# A minibinder for the UPF0102 protein KF813_12385

A surface that mixes charge with hydrophobic patches poses a double problem: a partner must cover the nonpolar groups without stranding the polar ones. The target here, the UPF0102 protein KF813_12385 from a Trueperaceae bacterium, offers such a site. A short strand and loop lie beside a helical stretch where arginine and lysine mingle with leucine and phenylalanine. Every structure and binding effect described here is computed, not measured.

Target sequence: MGGRHEDRSRPELRQAPRSHWAERVARDYLERRGWRTLATNYRLRGGEIDLVMQTPAGEQPGEQPGDQESTVVFVEVKQRASHAHGHAAEAISRRKLTKIRLAANHYLAFKLRNADARSRIDAVLVSGTETEHAVTHLEAVG

Starting binder, 75 residues: EELDVKFYFLKIGDDVYVFAKQGDEYGIFKIPNEDLELLLEDEDFSDFEVIGNGDFESEEDFKEAFEKALEKALQ

Backbone model:
């Protein structure tokens, strides 16, 4: 369960509206599946990674080290108001993926100090409203 | 909140190696070749440099060439 450390040092003058709850929903969805949040809103030169997560490794009782290595997953959260399909806006553009990859590799090298860590980029689609929503997790989208 | 990072690029065949400098810290990593062209077109990256282009027989030769190219770029 959730963040014991709070980094709300001061209020921001302006935030990207609506994406806050979708990011919380995406984060909660992944955490309930055993993923751990390493960072949120990691920005580099116009590239932003909404969530940096780590997959579980050997969490079941009695399991020993040596299970499959965990993966660092860079997550793009996309928000939709409805269940409409076929929208090009749901794809991550090539330009955005380029910046996400650069930011992701920077994170691995500087924050984790391991540029060769196992990693991938996922998308989490959140559709609906804060009180009535659906989550679709798309693995390895870039 | 945005990090102040300087990027230097060395293209070798289909790979692009990135040297990233942040204050006194350095990191080296790879990006796909096609990413470099898109980054070069982006105004957010107007201050980054391509410091070399070539093919190398070994990783040791690459590291030496990269370090030399980087030293020239930082002078």

All mutations are in the binder. Each trial is built on and compared with the template, the best design so far.

## Trial 1: isoleucine in place of Leu3, leucine in place of Ile51

There is reason to expect that this pair makes binding stronger. Leu3, in the binder's N-terminal loop, packs only against target Tyr42. Isoleucine also reaches target Arg43, Leu44 and His106 and forms a backbone hydrogen bond with Arg43, although binder Glu2 loses its hydrogen bonds to the target's loop. Position 51 makes no steady contact, so a closer fit at position 3 is the likelier explanation. Both mutations enter the template.

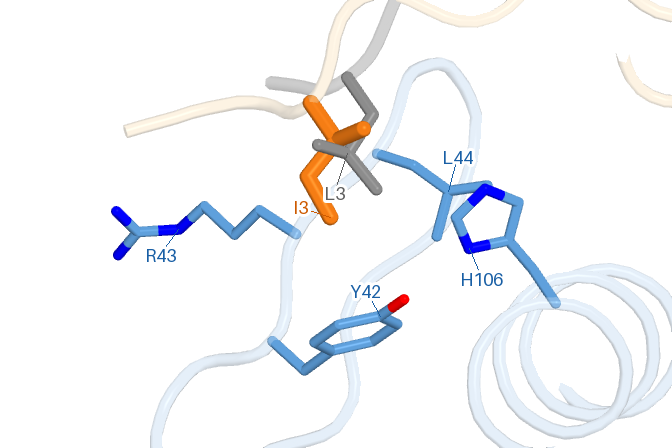
Isoleucine (orange) in place of Leu3 (gray), with target Tyr42, Arg43, Leu44 and His106 (blue). The close-ups each come from a single predicted structure, whose polar contacts are dashed; the text follows the consensus of the predictions, so the two can differ.

## Trial 2: glycine in place of Val5, aspartate in place of Leu38, tryptophan in place of Asp47

Judged against the template, this variant's predicted hold is far looser. Glycine gives up valine's packing on target Leu44. Tryptophan touches target Arg45, Gly46 and Leu102 but forfeits the salt bridge to Arg45. Asp38, in the binder's first helix, gains a hydrogen bond to target Thr98, which evidently cannot rescue the combination.

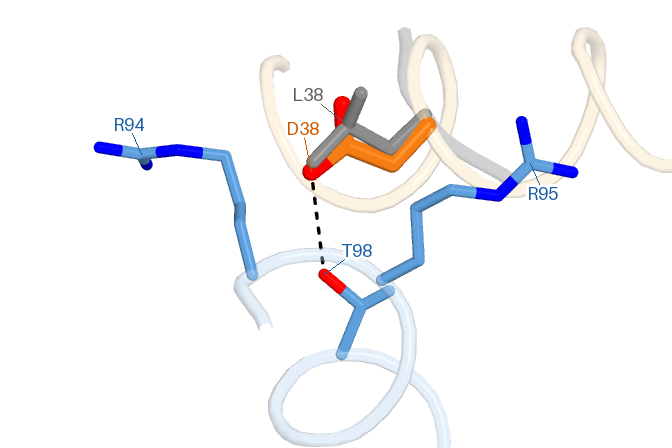
Aspartate in place of Leu38, with target Arg94, Arg95 and Thr98.

## Trial 3: methionine in place of Phe7, tyrosine in place of Gly27, asparagine in place of Phe29

In the model, these mutations render the binder much less sticky, and no reliable complex emerges. In the template, two rings project from the binder's strands: Phe7 onto target Leu44 and Leu102, and Phe29 onto Leu102, Asn105 and His106. Replacing both probably uncovers nonpolar surface, while tyrosine may crowd the spot where Gly27 grazes target Phe110.

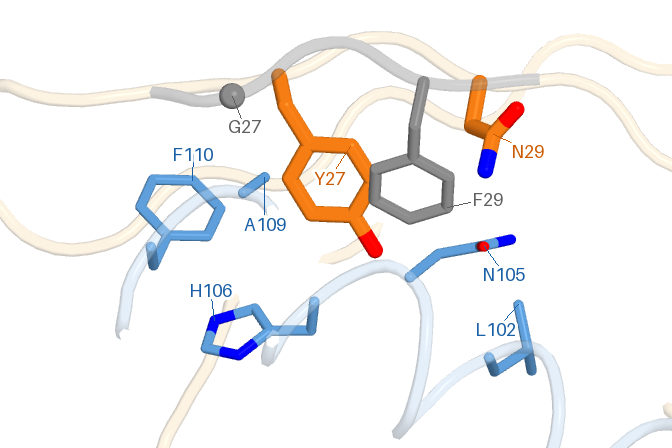
Asparagine in place of Phe29 and tyrosine in place of Gly27, with target Leu102, Asn105, His106, Ala109 and Phe110.

## Trial 4: tyrosine in place of Phe29, methionine in place of Leu38, glutamine in place of Phe45

This set appears to impair modeled binding. Binder Phe45, a loop residue, rests on target Gly46, Lys99 and Leu102, whereas polar glutamine finds no lasting partner. Tyr29 loses contact with target His106. Met38 extends from target Arg94 to Arg95 and Thr98, apparently without making up the difference.

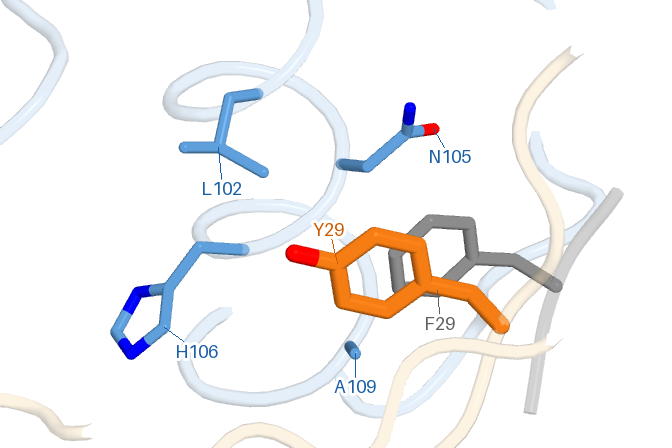
Tyrosine in place of Phe29, with target Leu102, Asn105, His106 and Ala109.

## Trial 5: serine in place of Ala20, isoleucine in place of Asp35

Once these are introduced, the predicted interaction weakens sharply, leaving no dependable binding geometry. Ala20, on the binder's second strand, packs on target Phe110, a poor partner for a hydroxyl. Helical Asp35 lies against target Thr98 and forms a salt bridge with Arg101, which isoleucine cannot do. Either mismatch could be responsible.

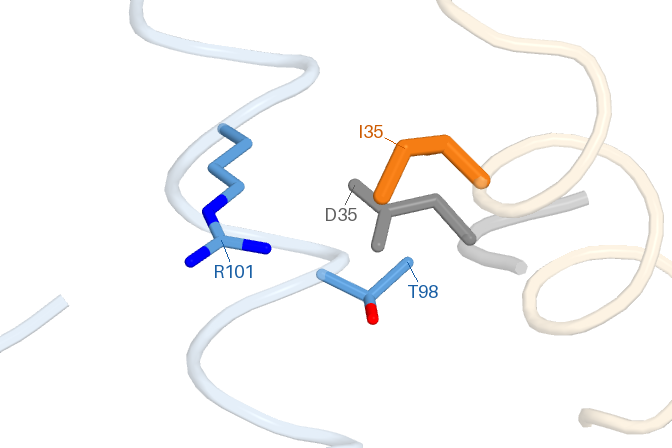
Isoleucine in place of Asp35, with target Thr98 and Arg101.

## Trial 6: arginine in place of Glu1, phenylalanine in place of Ile3

Per the model, this pair probably leaves affinity about the same. Position 1 only brushes target Arg43 with either charge. Phe3 keeps target Tyr42, Leu44 and His106 but loses both packing and backbone hydrogen bond with Arg43. The larger ring may offset those losses. The template is retained.

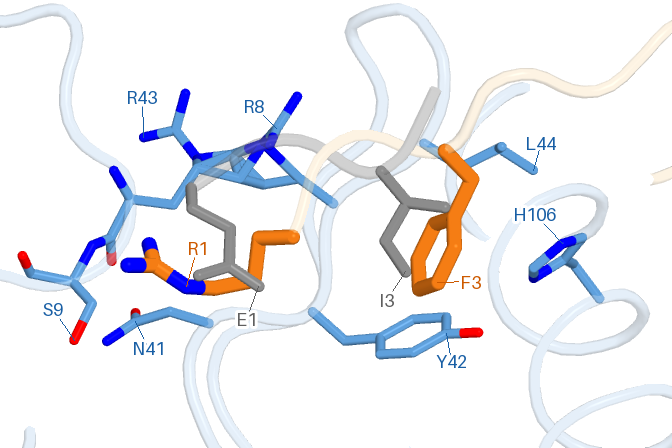
Phenylalanine in place of Ile3 and arginine in place of Glu1, with target residues including Tyr42, Arg43, Leu44 and His106.

## Trial 7: arginine in place of Ile3, serine in place of Asp35, aspartate in place of Phe45

There is reason to expect far weaker binding from this trio, which cannot be placed on the target with confidence. Charged groups replace the hydrophobic side chains that meet target Leu44 and Leu102, and serine removes the salt bridge to target Arg101. Burying charge is costly, so even a basic target need not welcome an acid everywhere.

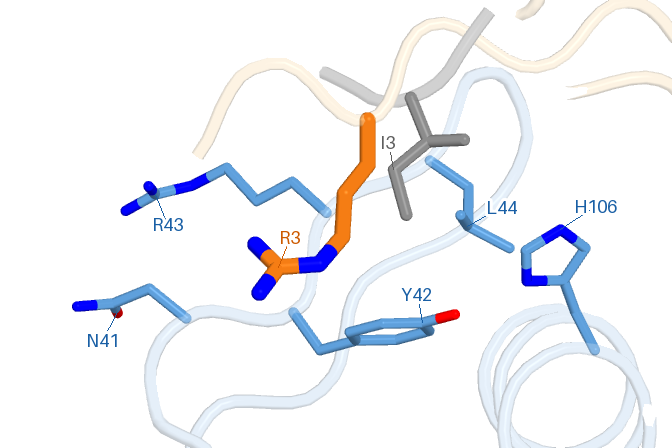
Arginine in place of Ile3, with target Asn41, Tyr42, Arg43, Leu44 and His106.

## Trial 8: histidine in place of Phe7, valine in place of Phe29, leucine in place of Phe45

Against the template, this variant's computed hold is much looser, and its position is uncertain. All three original rings touch target Leu102. Histidine is more polar and the other replacements are smaller, so together they plausibly break up the hydrophobic cluster around that leucine.

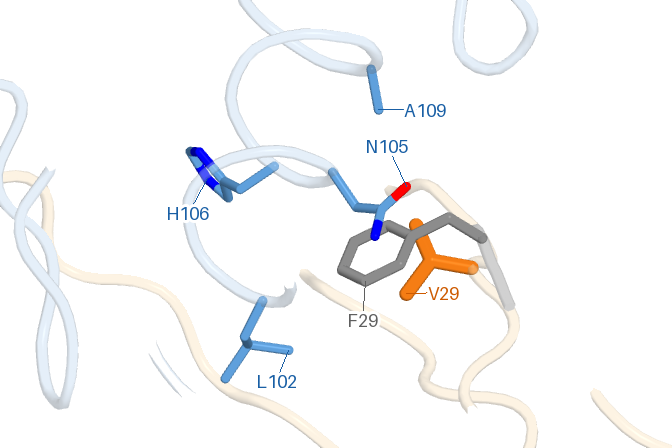
Valine in place of Phe29, overlaid on the template's pose, with target Leu102, Asn105, His106 and Ala109.

## Trial 9: serine in place of Val18, aspartate in place of Gly27

These mutations are predicted to make the binder far less sticky, with no convincing docked arrangement. Val18, on the second strand, packs against target Leu102, and Gly27, on the third, just meets Phe110. Both replacements bring polar groups toward nonpolar surface, and either might also unsettle the binder's sheet.

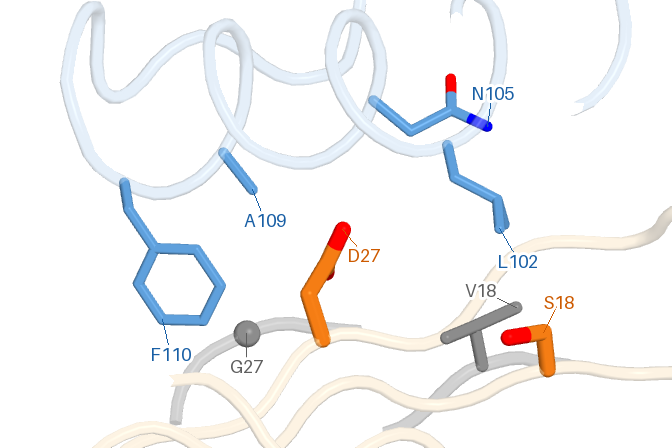
Aspartate in place of Gly27 and serine in place of Val18, with target Leu102, Asn105, Ala109 and Phe110.

## Trial 10: leucine in place of Ile3, tyrosine in place of Phe29, methionine in place of Leu38

The combination modeled here appears to impair binding. Leu3 keeps the backbone hydrogen bond but no longer packs on target Arg43 or His106, consistent with isoleucine fitting better. Tyr29 retains its target neighbors, and Met38 again spans target Arg94, Arg95 and Thr98. These two also appear together in trial 4, so they may share the blame.

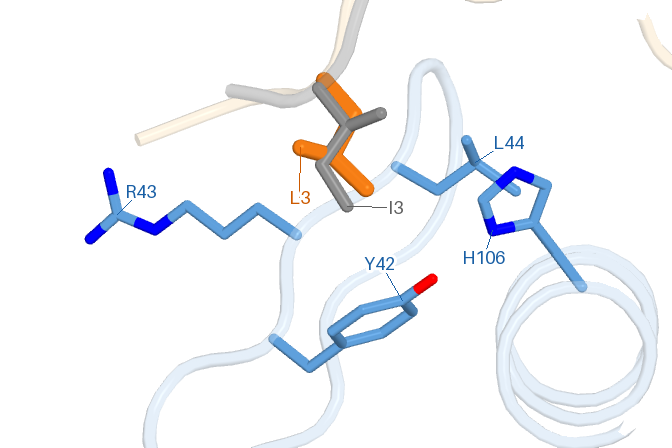
Leucine in place of Ile3, with target Tyr42, Arg43, Leu44 and His106.

## Trial 11: tyrosine in place of Ile3, glycine in place of Phe29

With these in place, the computed interaction weakens greatly and no trustworthy pose remains. Glycine strips away the ring covering target Leu102, Asn105 and His106, and is a poor strand former besides. Since position 3 accepts an aromatic ring in trial 6, Gly29 is the stronger suspect.

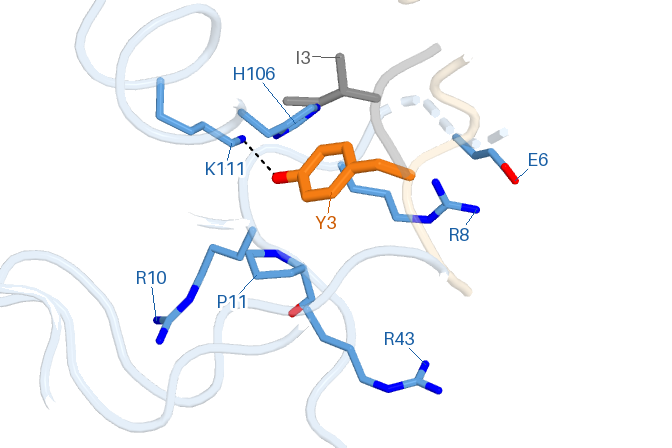
Tyrosine in place of Ile3, with target residues including Arg8, Arg10, Arg43 and His106.

## Trial 12: leucine in place of Phe7, threonine in place of Phe29

Per the model, this pair probably lowers affinity steeply, again without a reliable complex. Threonine suits a strand and leucine remains hydrophobic, but neither offers phenylalanine's broad face to target Leu102. Side-chain size and shape seem to matter here.

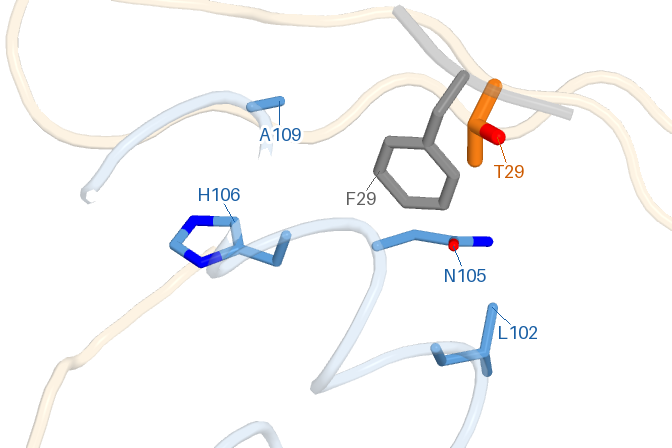
Threonine in place of Phe29, with target Leu102, Asn105, His106 and Ala109.

## Trial 13: threonine in place of Glu25, glycine in place of Asp35, phenylalanine in place of Leu38

There is reason to expect much weaker binding, and the binder finds no well-defined seat. The mutations remove two salt bridges, from Glu25 to target Arg113 and from Asp35 to target Arg101. Glycine may also loosen the helix that must now present a bulkier residue to target Arg94.

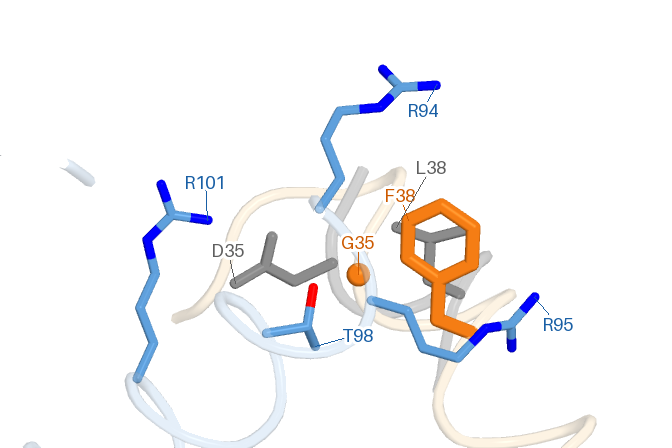
Phenylalanine in place of Leu38 and glycine in place of Asp35, with target Arg94, Arg95, Thr98 and Arg101.

## Trial 14: tyrosine in place of Phe7, valine in place of Phe48, glutamate in place of Lys63

Compared with the template, this variant's predicted hold is firmer. Tyr7 preserves the packing on target Leu44 and Leu102, adds Arg45, and hydrogen-bonds to that arginine's backbone. Binder Ile3 gains a backbone hydrogen bond to Arg45 too, while shedding some packing. Val48 only skims Arg45, and Glu63 makes no steady contact. A ring that now also satisfies a polar group is an attractive explanation, though it is not tested alone. All three mutations join the template.

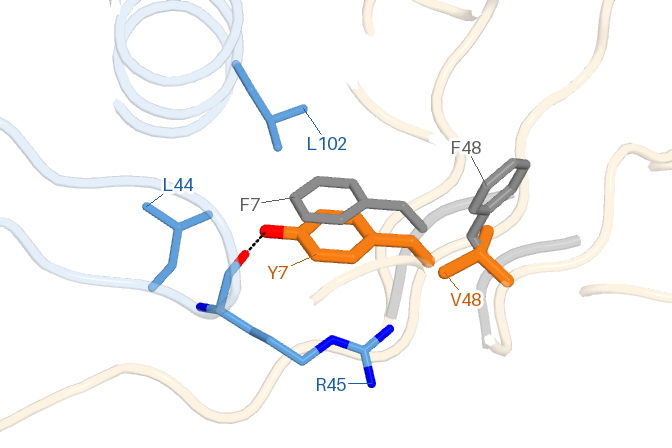
Tyrosine in place of Phe7 and valine in place of Phe48, with target Leu44, Arg45 and Leu102.

## Trial 15: isoleucine in place of Leu38, leucine in place of Phe45

In the model, this pair renders the binder neither appreciably more nor less sticky. Ile38 meets target Arg94, Arg95 and Thr98, as leucine now does. Leu45 keeps target Gly46 and trades Leu102 for Arg45. Both positions seem to tolerate these hydrophobic exchanges, and the template stands.

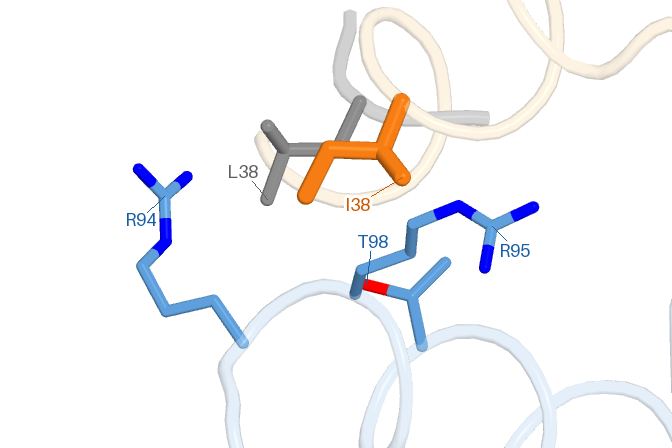
Isoleucine in place of Leu38, with target Arg94, Arg95 and Thr98.

## Trial 16: proline in place of Ile3, arginine in place of Lys6, aspartate in place of Glu25

Modeled together, these appear to impair binding. Pro3 keeps only target Leu44, losing Tyr42 and the backbone hydrogen bonds to Arg43 and Arg45; proline has no amide hydrogen to donate. Asp25 preserves the contacts with target Phe110 and Arg113, and position 6 stays clear of the target, so proline is the probable cause.

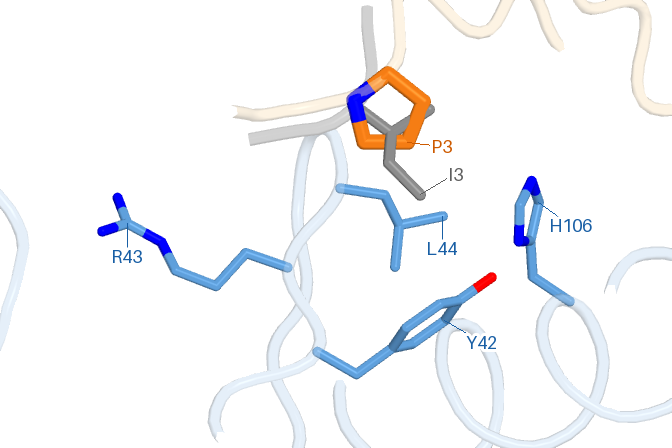
Proline in place of Ile3, with target Tyr42, Arg43, Leu44 and His106.

## Trial 17: phenylalanine in place of Tyr26, glutamate in place of Asp61, lysine in place of Leu70

Once these are introduced, the predicted interaction strengthens. Either ring at position 26 only grazes target Phe110, and positions 61 and 70, in the second helix, make no steady target contact. The contacts do not explain the gain. All three mutations are kept.

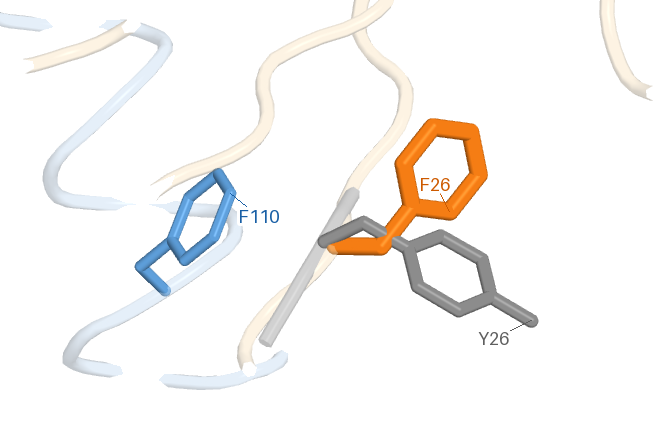
Phenylalanine in place of Tyr26, with target Phe110.

## What the target asks of a binder

The best design combines the mutations of trials 1, 14 and 17. It is predicted to bind far better than the starting design, through a confidently modeled interface.

Final sequence: EEIDVKYYFLKIGDDVYVFAKQGDEFGIFKIPNEDLELLLEDEDFSDVEVLGNGDFESEEEFEEAFEKAKEKALQ

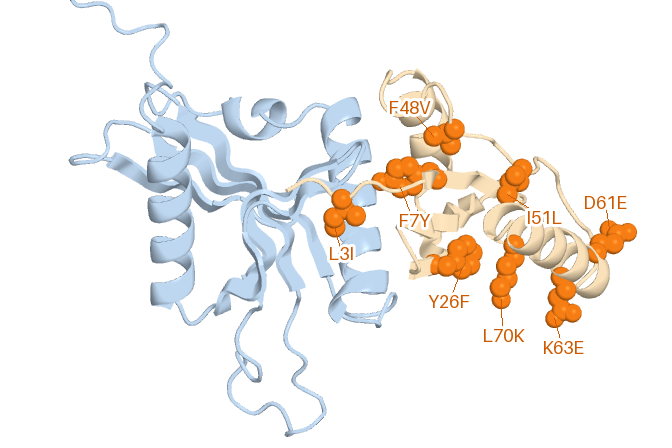
The final complex, with the target pale blue, the binder pale orange and the mutated side chains as orange spheres.

The predictions favor hydrophobic cover for target Leu102, supplied by binder Tyr7, Val18, Phe29, Ile31 and Phe45. Phenylalanine is preferred at 29, where every variant carrying a replacement fares worse, though always with other mutations. Position 7 suits a large ring whose hydroxyl reaches the backbone of target Arg45. Along the target's strand, the predictions favor isoleucine at 3, with phenylalanine tolerated, and valine at 5. Positions 38 and 45 suit nonpolar side chains, and Ala20 and Gly27 are best left small near target Phe110.

Around this core, binder acids meet target bases: Asp35 with Arg101, Glu41 with Arg95, Asp42 with Lys99 and Asp47 with Arg45. The predictions favor keeping such pairs, and avoiding proline at 3, simultaneous loss of the rings at 7 and 29, and charged or small polar side chains in place of hydrophobic contacts.